# Designing a nanobody against a Nocardioidaceae N-acetyltransferase

The target is an N-acetyltransferase from Nocardioidaceae.

Target sequence: MRLPATVATERLTLDLILPDEAARMVAATPDGRDPRWHPDYPRQDDRDAASMVKGSDAGAGWGPRHVTRTFDGLVFGSIGFFGPPAPADDGVDEAEIGYGLVADARGRGVATEAVRALLAQADALGVRVRASVLPDNAASIRVLAKCGFTELRGANEDGELVMARPLRSPG

Starting nanobody, numbered sequentially rather than by an antibody scheme: QVQLQESGGGLVQPGGSLRLSCAASGFTFSIRAWRWYRQAPGEEREFVAFIRWRGGSTNYADSVKGRFTISRDNGKNTLYLQMNSLKPEDTAVYFCVASLALGERSWGQGTQVTVSS

Modelled complex:
């Protein structure tokens, strides 16, 4: 199963983070910064996601992506899956999505727009999507609810609420 | 499909320090959280510390708060436990545990820590 290297939305470009760029994100050195990065990007969560890129997988599109504002190229967040789909207990292929934005980019529908774009890609391949979120993260819970994560699986052993989005027919 | 190997255990005097490491190999994409557990002879396994893989939030058992620090290096797929102000009651086999994306756990074989004069 493959996802496209670039997913575009009305306002956003979601490009896969490549290994050389991921290494610069993780290293976080001043001379390794991309001039397109928002001053607060990458956040620690973005660096953690980028650490997965280091060559254990051909990518196939199931890795982290920059959240880029299309009109000026500013990178201000990341979104993507934590690895390729795997069969869940009911035999349905399932992947976990994660995302985050720098603080001053929140509250403008950007996260919802980005999540919906990747959900459309997963839907086309018959992949169910889940997310894990801390219970006190009301903003992310609202985004996930808006995006159809209506299957509540309870808390995992790590104290996170696990939410899944039931599969839908494309048409 | 995640394998864990602890190291850094040993014999130390009361008040001393040790640093445990745990290296993960295999399909490390699936790791979502890390824990240390310990087990003294004849006792049940006891939770020691937790760190989330993403974001790095932590939680500790009351008996070790302020003395132990859990950390991880996601780029090296390695978990650490810094143990300071060690006491004889910290004597145990320490286990590294990885919580995986689908709810499974992978356990290391353990490393012995002995706190004795």

All structures and binding outcomes here come from computation, and none has been measured.

## 1. Positions 54 and 105

This design puts tryptophan in place of Arg54 in CDR2 and leucine in place of Arg105 in CDR3. Arg54 touches target Asp45 and Phe82, close to the target's like-charged Arg43, while Arg105 forms a salt bridge with target Glu157.

Our calculations indicate that the pair disfavors complex formation relative to the starting design. No reliable pose emerges to explain why.

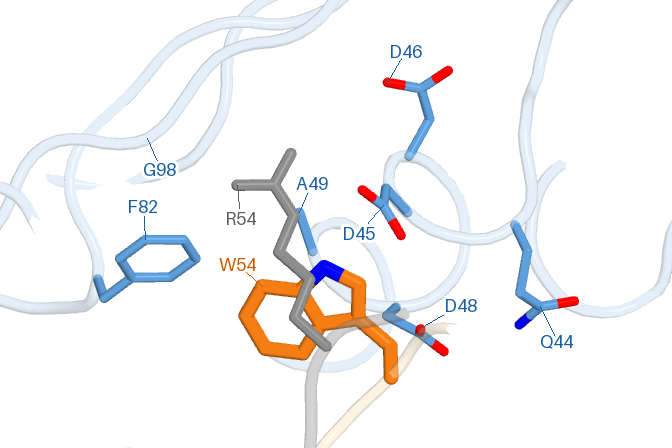
Tryptophan in place of Arg54, overlaid on the earlier pose near target Asp45 and Phe82, with the old side chain gray, the new orange and the target blue. These views use one predicted model apiece and draw its polar contacts as dashes; some don't hold up in repeat predictions, and the text doesn't count them.

## 2. Positions 99 and 105

Next come asparagine in place of Ser99, a CDR3 residue grazing target Asp158, and valine in place of Arg105.

Together they appear to disfavor binding, and the pose is uncertain. Both designs so far remove the positive charge facing target Glu157, a possible shared cause.

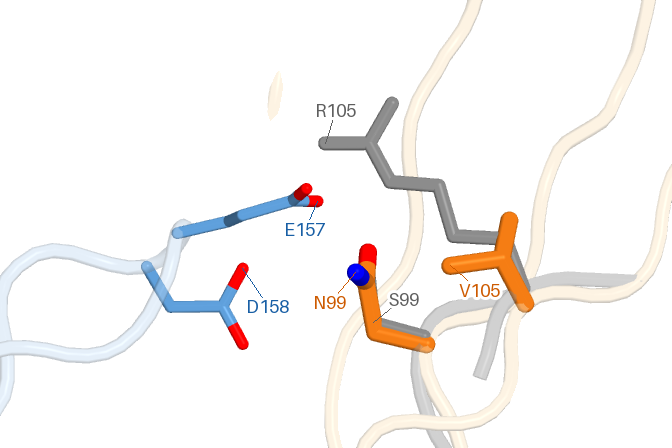
Asparagine in place of Ser99 and valine in place of Arg105, overlaid on the earlier pose beside target Glu157 and Asp158.

## 3. Positions 35 and 102

Threonine goes in place of both Arg35 in CDR1 and Leu102 in CDR3. Arg35 pairs with target Asp158 and hydrogen-bonds to the neighboring Glu157 backbone, while Leu102 only brushes target Pro87 and Arg130.

The predicted binding call is a loss. The model cannot place this binder reliably, but threonine probably lacks the reach and charge to replace Arg35.

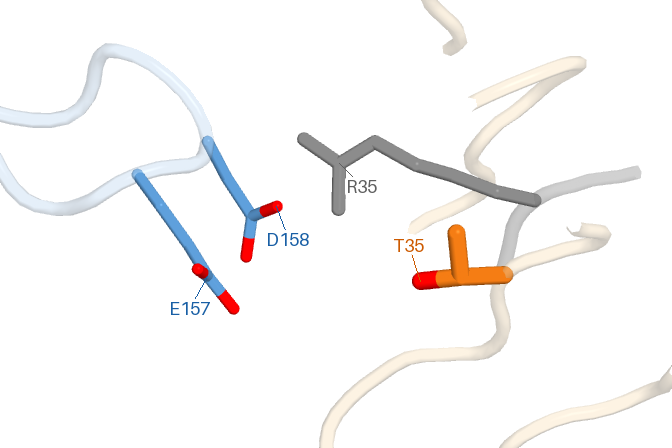
Threonine in place of Arg35, with target Glu157 and Asp158.

## 4. Positions 35, 55 and 99

This design has glutamine in place of Arg35, tyrosine in place of Gly55 and aspartate in place of Ser99. The backbone of Gly55, in CDR2, hydrogen-bonds to target Asp45 and Asp48.

Carrying these, the nanobody is predicted to bind worse than the start, still the best design so far. No pose is convincing, though losing a positive charge and adding a negative one near target Asp158 plausibly hurts.

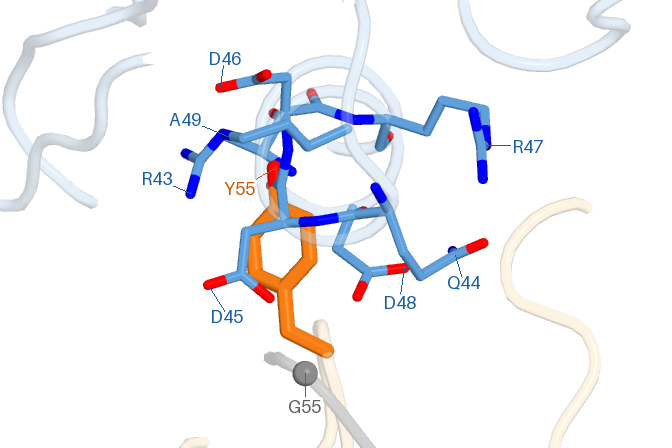
Tyrosine in place of Gly55, overlaid on the earlier pose near target Asp45 and Asp48.

## 5. Positions 29, 54 and 105

Here we have leucine in place of Phe29, isoleucine in place of Arg54 and lysine in place of Arg105. Phe29, in CDR1, rests against target Met52.

The combination is computed to be strongly favorable for binding and becomes the best design so far. In a shifted pose, Leu29 touches target Met52 and Gly83, Ile54 lies against a target patch including Ala49 and Phe82, and Lys105 keeps the bridge to target Glu157. Binder Arg32 gains a bridge to target Glu160. Relieving repulsion from target Arg43 while keeping position 105 positive may explain the contrast with design 1, although no substitution is isolated.

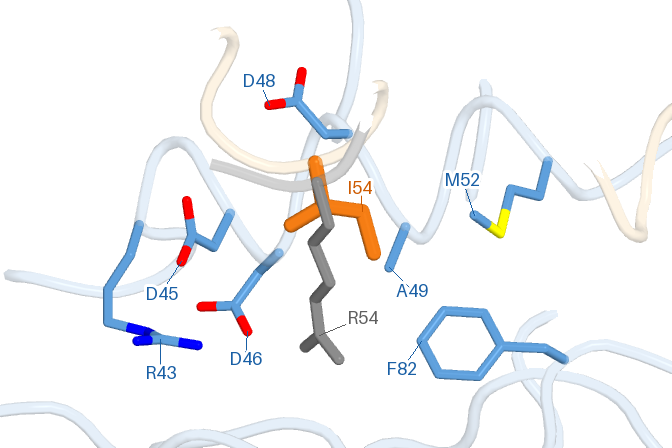
Isoleucine in place of Arg54, with target Arg43, Asp45, Ala49 and Phe82.

## 6. Positions 53 and 104

The substitutions are leucine in place of Trp53 in CDR2 and arginine in place of Glu104 in CDR3. Trp53 touches target Met52 and hydrogen-bonds to target Ser51 and the Asp48 backbone; Glu104 has no steady partner.

If we introduce both, we see tighter predicted binding, so both carry forward. Leu53 retains only the Met52 contact, and Arg104 grazes target Ala86. These contacts hardly explain the gain, though a more positive binder may suit this acidic site.

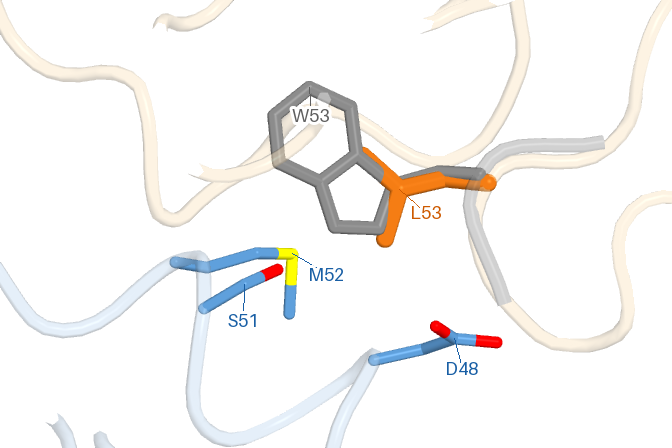
Leucine in place of Trp53, with target Asp48, Ser51 and Met52.

## 7. Positions 29, 30 and 101

This design puts phenylalanine in place of Leu29, asparagine in place of Ser30 and valine in place of Ala101. On the target, Leu29 touches Met52 and Gly83, Ser30 brushes Phe82, and CDR3's Ala101 sits against Phe82 and Glu96.

Our calculations indicate that the set strongly disfavors complex formation. Phe29 moves onto target Gly83 and Pro84, Asn30 finds no steady partner, and Val101 meets target Arg130. Binder Leu102 loses its backbone hydrogen bond to target Glu96, suggesting that added bulk displaces CDR3.

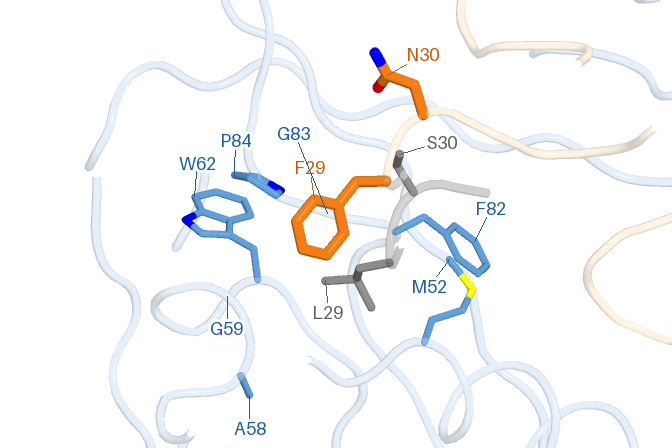
Phenylalanine in place of Leu29 and asparagine in place of Ser30, with target Met52, Phe82, Gly83 and Pro84.

## 8. Positions 29 and 99

Now glutamate goes in place of Leu29, beside target Met52, and aspartate in place of Ser99, beside target Asp158.

Together they appear, in the model, to disfavor binding greatly. Glu29 makes no lasting contact, and Asp99 sits near the like-charged Asp158. Lost nonpolar packing and new repulsion probably both contribute.

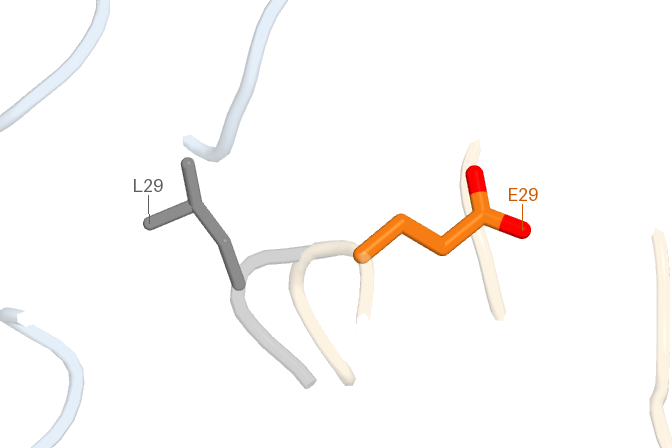
Glutamate in place of Leu29, with the old binder overlaid on the new pose and no target residue close enough to draw.

## 9. Positions 52 and 53

CDR2 receives leucine in place of Arg52 and isoleucine in place of Leu53. Arg52 bridges to target Glu160 and hydrogen-bonds to the target's Asp158 backbone; Leu53 touches target Met52.

The computed binding call is a large loss. Ile53 still touches Met52, whereas Leu52 scarcely reaches Asp158, so the missing arginine interactions are the likelier cause.

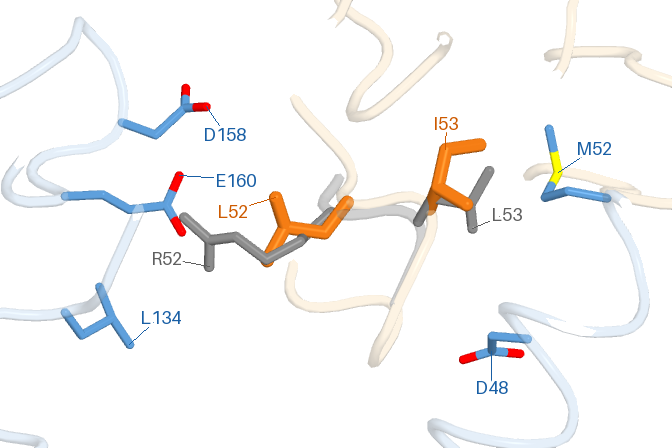
Leucine in place of Arg52 and isoleucine in place of Leu53, with target Met52, Asp158 and Glu160.

## 10. Positions 30, 32 and 102

This design has leucine in place of Ser30, methionine in place of Arg32 and glutamate in place of Leu102. Ser30 grazes target Phe82, Arg32 bridges to target Glu96 and Glu160, and Leu102 lies along target Glu94, Ala95 and Glu96.

Carrying these, the binder is expected to bind far worse than the best design so far. Leu30 and Met32 contact Phe82, but the salt bridges vanish and Glu102 merely brushes target Arg130. A more negative binder probably suits these target glutamates poorly.

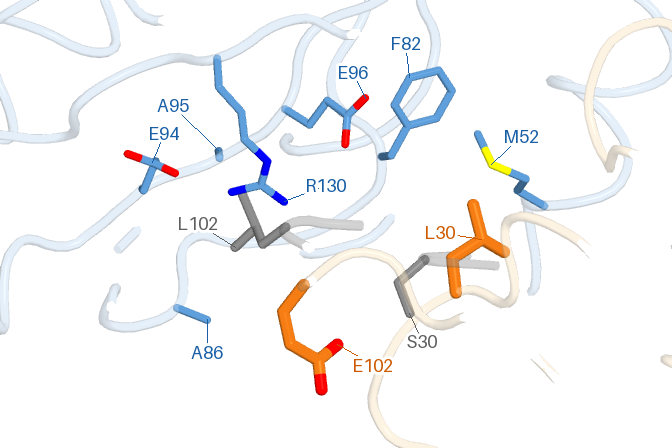
Glutamate in place of Leu102 and leucine in place of Ser30, with target Phe82, Glu94, Glu96 and Arg130.

## 11. Positions 28 and 103

Next come isoleucine in place of Thr28 in CDR1 and aspartate in place of Gly103 in CDR3. Thr28 lightly touches target Met52 and Lys54, as Gly103 does target Arg130.

The pair is predicted to be favorable for binding and carries forward. Ile28 settles against Met52 and Lys54, and Asp103 forms a salt bridge with Arg130. This acid has a positive partner, which may explain why it is accommodated, though either substitution could supply the gain.

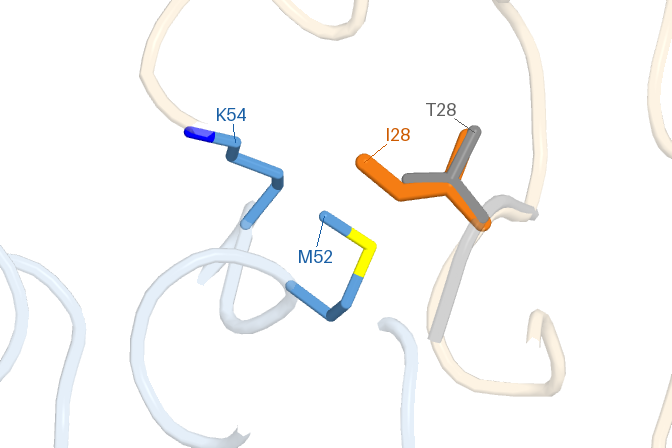
Isoleucine in place of Thr28, with target Met52 and Lys54.

## 12. Positions 28 and 54

Glycine goes in place of Ile28, which contacts target Met52 and Lys54, and serine in place of Ile54, which contacts target Asp45, Asp48, Ala49 and Phe82.

If we introduce both, modelled binding tightens, giving a new best design so far. Gly28 skims target Gly83 and Pro84, Ser54 hydrogen-bonds to target Asp45, and binder Ser30 pairs backbone to backbone with target Phe82. Neither isoleucine seems essential, and smaller residues may let the loops settle better.

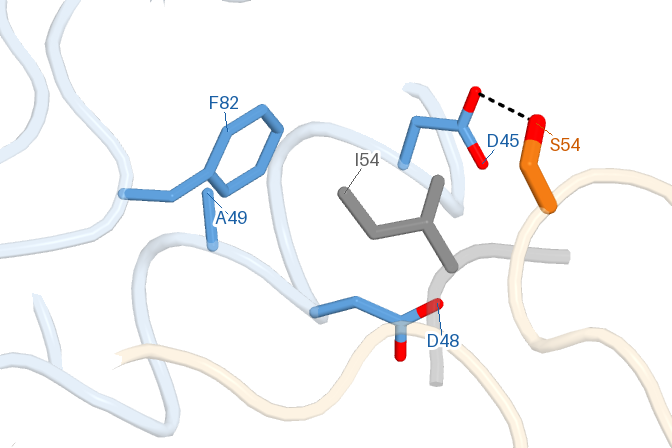
Serine in place of Ile54, with target Asp45, Asp48, Ala49 and Phe82.

## 13. Positions 102 and 103

This design puts tyrosine in place of Leu102, which lies along the target strand from Glu94 to Glu96, and asparagine in place of Asp103, which engages target Arg130 and Asn156.

Our calculations indicate that the pair strongly disfavors complex formation. The binder adopts a different pose, with Tyr102 over by target Met52 and Phe82 and Asn103 grazing target Glu96. The ring may not fit leucine's site, and asparagine cannot keep the salt bridge.

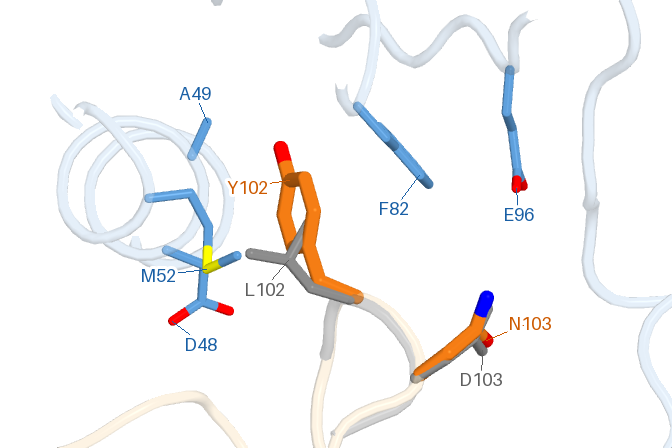
Tyrosine in place of Leu102 and asparagine in place of Asp103, with the old binder overlaid on the new pose near target Met52, Phe82 and Glu96.

## 14. Positions 35, 101 and 102

Here we have histidine in place of Arg35, asparagine in place of Ala101 and tryptophan in place of Leu102. Arg35 holds target Glu157 and Asp158, while the other two rest against target Glu96.

Together they appear to disfavor binding severely, and the model finds no dependable pose. A lost salt bridge and a crowded CDR3 are both plausible causes.

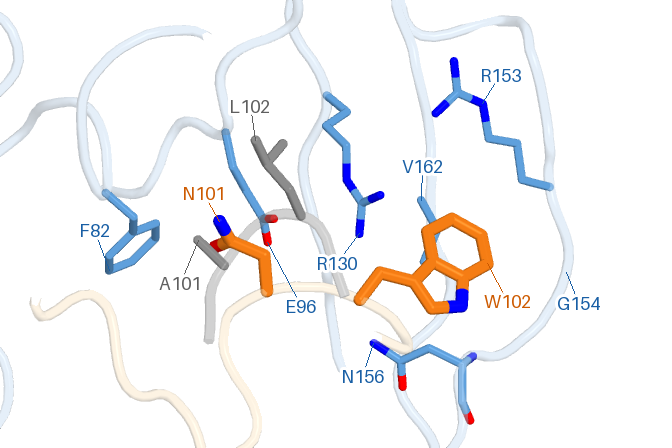
Tryptophan in place of Leu102 and asparagine in place of Ala101, overlaid on the earlier pose near target Phe82, Glu96 and Arg130.

## 15. Positions 35 and 102

Now leucine goes in place of Arg35, the partner of target Asp158, and tyrosine in place of Leu102, beside target Ala95.

The predicted binding call is a large loss, with the pose unresolved. Every design altering either position has fared worse, suggesting that both matter, though neither was changed alone.

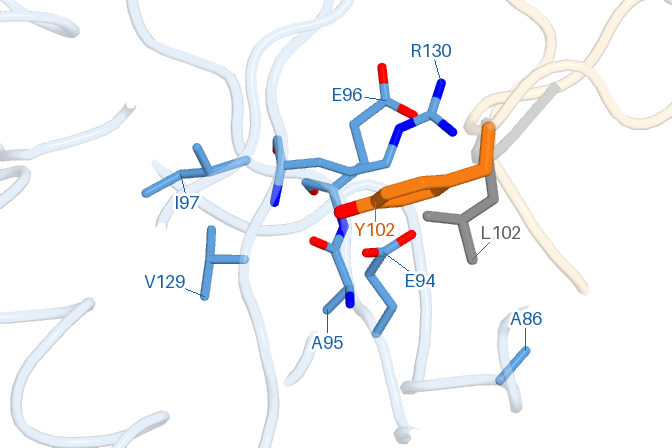
Tyrosine in place of Leu102, overlaid on the earlier pose near target Glu94, Ala95, Glu96 and Arg130.

## 16. Positions 27, 30 and 32

CDR1 receives leucine in place of Phe27, threonine in place of Ser30 and asparagine in place of Arg32. Phe27 touches target Lys54, Ser30 hydrogen-bonds to target Phe82, and Arg32 bridges to target Glu96 and Glu160.

Carrying these, the nanobody is predicted to bind far worse than the best design so far. No trustworthy pose emerges, but losing Arg32's charge, as in design 10, is a reasonable suspect.

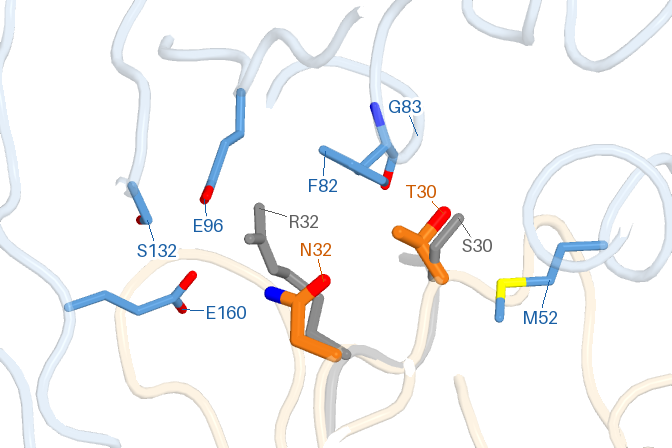
Asparagine in place of Arg32 and threonine in place of Ser30, overlaid on the earlier pose near target Phe82, Glu96 and Glu160.

## What the target wants

Design 12 is the best overall, with a confidently modelled interface and far better predicted binding than the start. It carries Gly28, Leu29, Leu53, Ser54, Asp103, Arg104 and Lys105.

Final sequence: QVQLQESGGGLVQPGGSLRLSCAASGFGLSIRAWRWYRQAPGEEREFVAFIRLSGGSTNYADSVKGRFTISRDNGKNTLYLQMNSLKPEDTAVYFCVASLALDRKSWGQGTQVTVSS

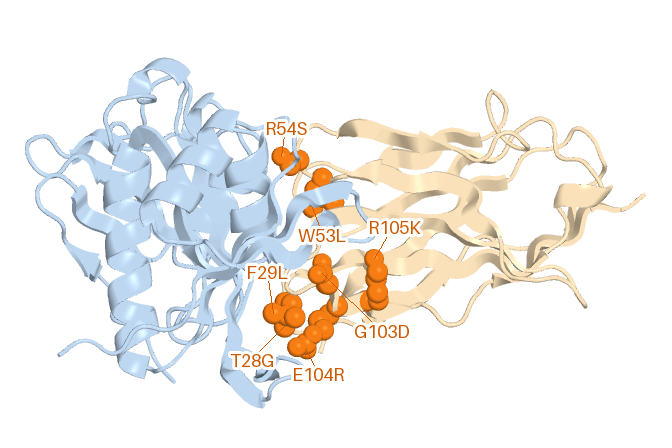
The final complex, with the target pale blue, the binder pale orange and side chains that differ from the start as orange spheres.

The predictions favor positive binder residues facing the target's acids: Arg32 at Glu96 and Glu160, Arg35 and Lys105 at Glu157 and Asp158, Arg52 at the Asp158 backbone, and the untested framework Arg72 at Asp48. Binder Asp103 supplies the opposite pairing, with target Arg130.

Around these charges, they favor modest nonpolar side chains at binder positions 29, 53, 101 and 102, and small residues at 28, 30 and 54. They disfavor removing the positive charges at 32, 35, 52 or 105, adding acids at 29, 99 or 102, and enlarging 101 or 102. Because substitutions always came in groups, each single-position preference remains an inference.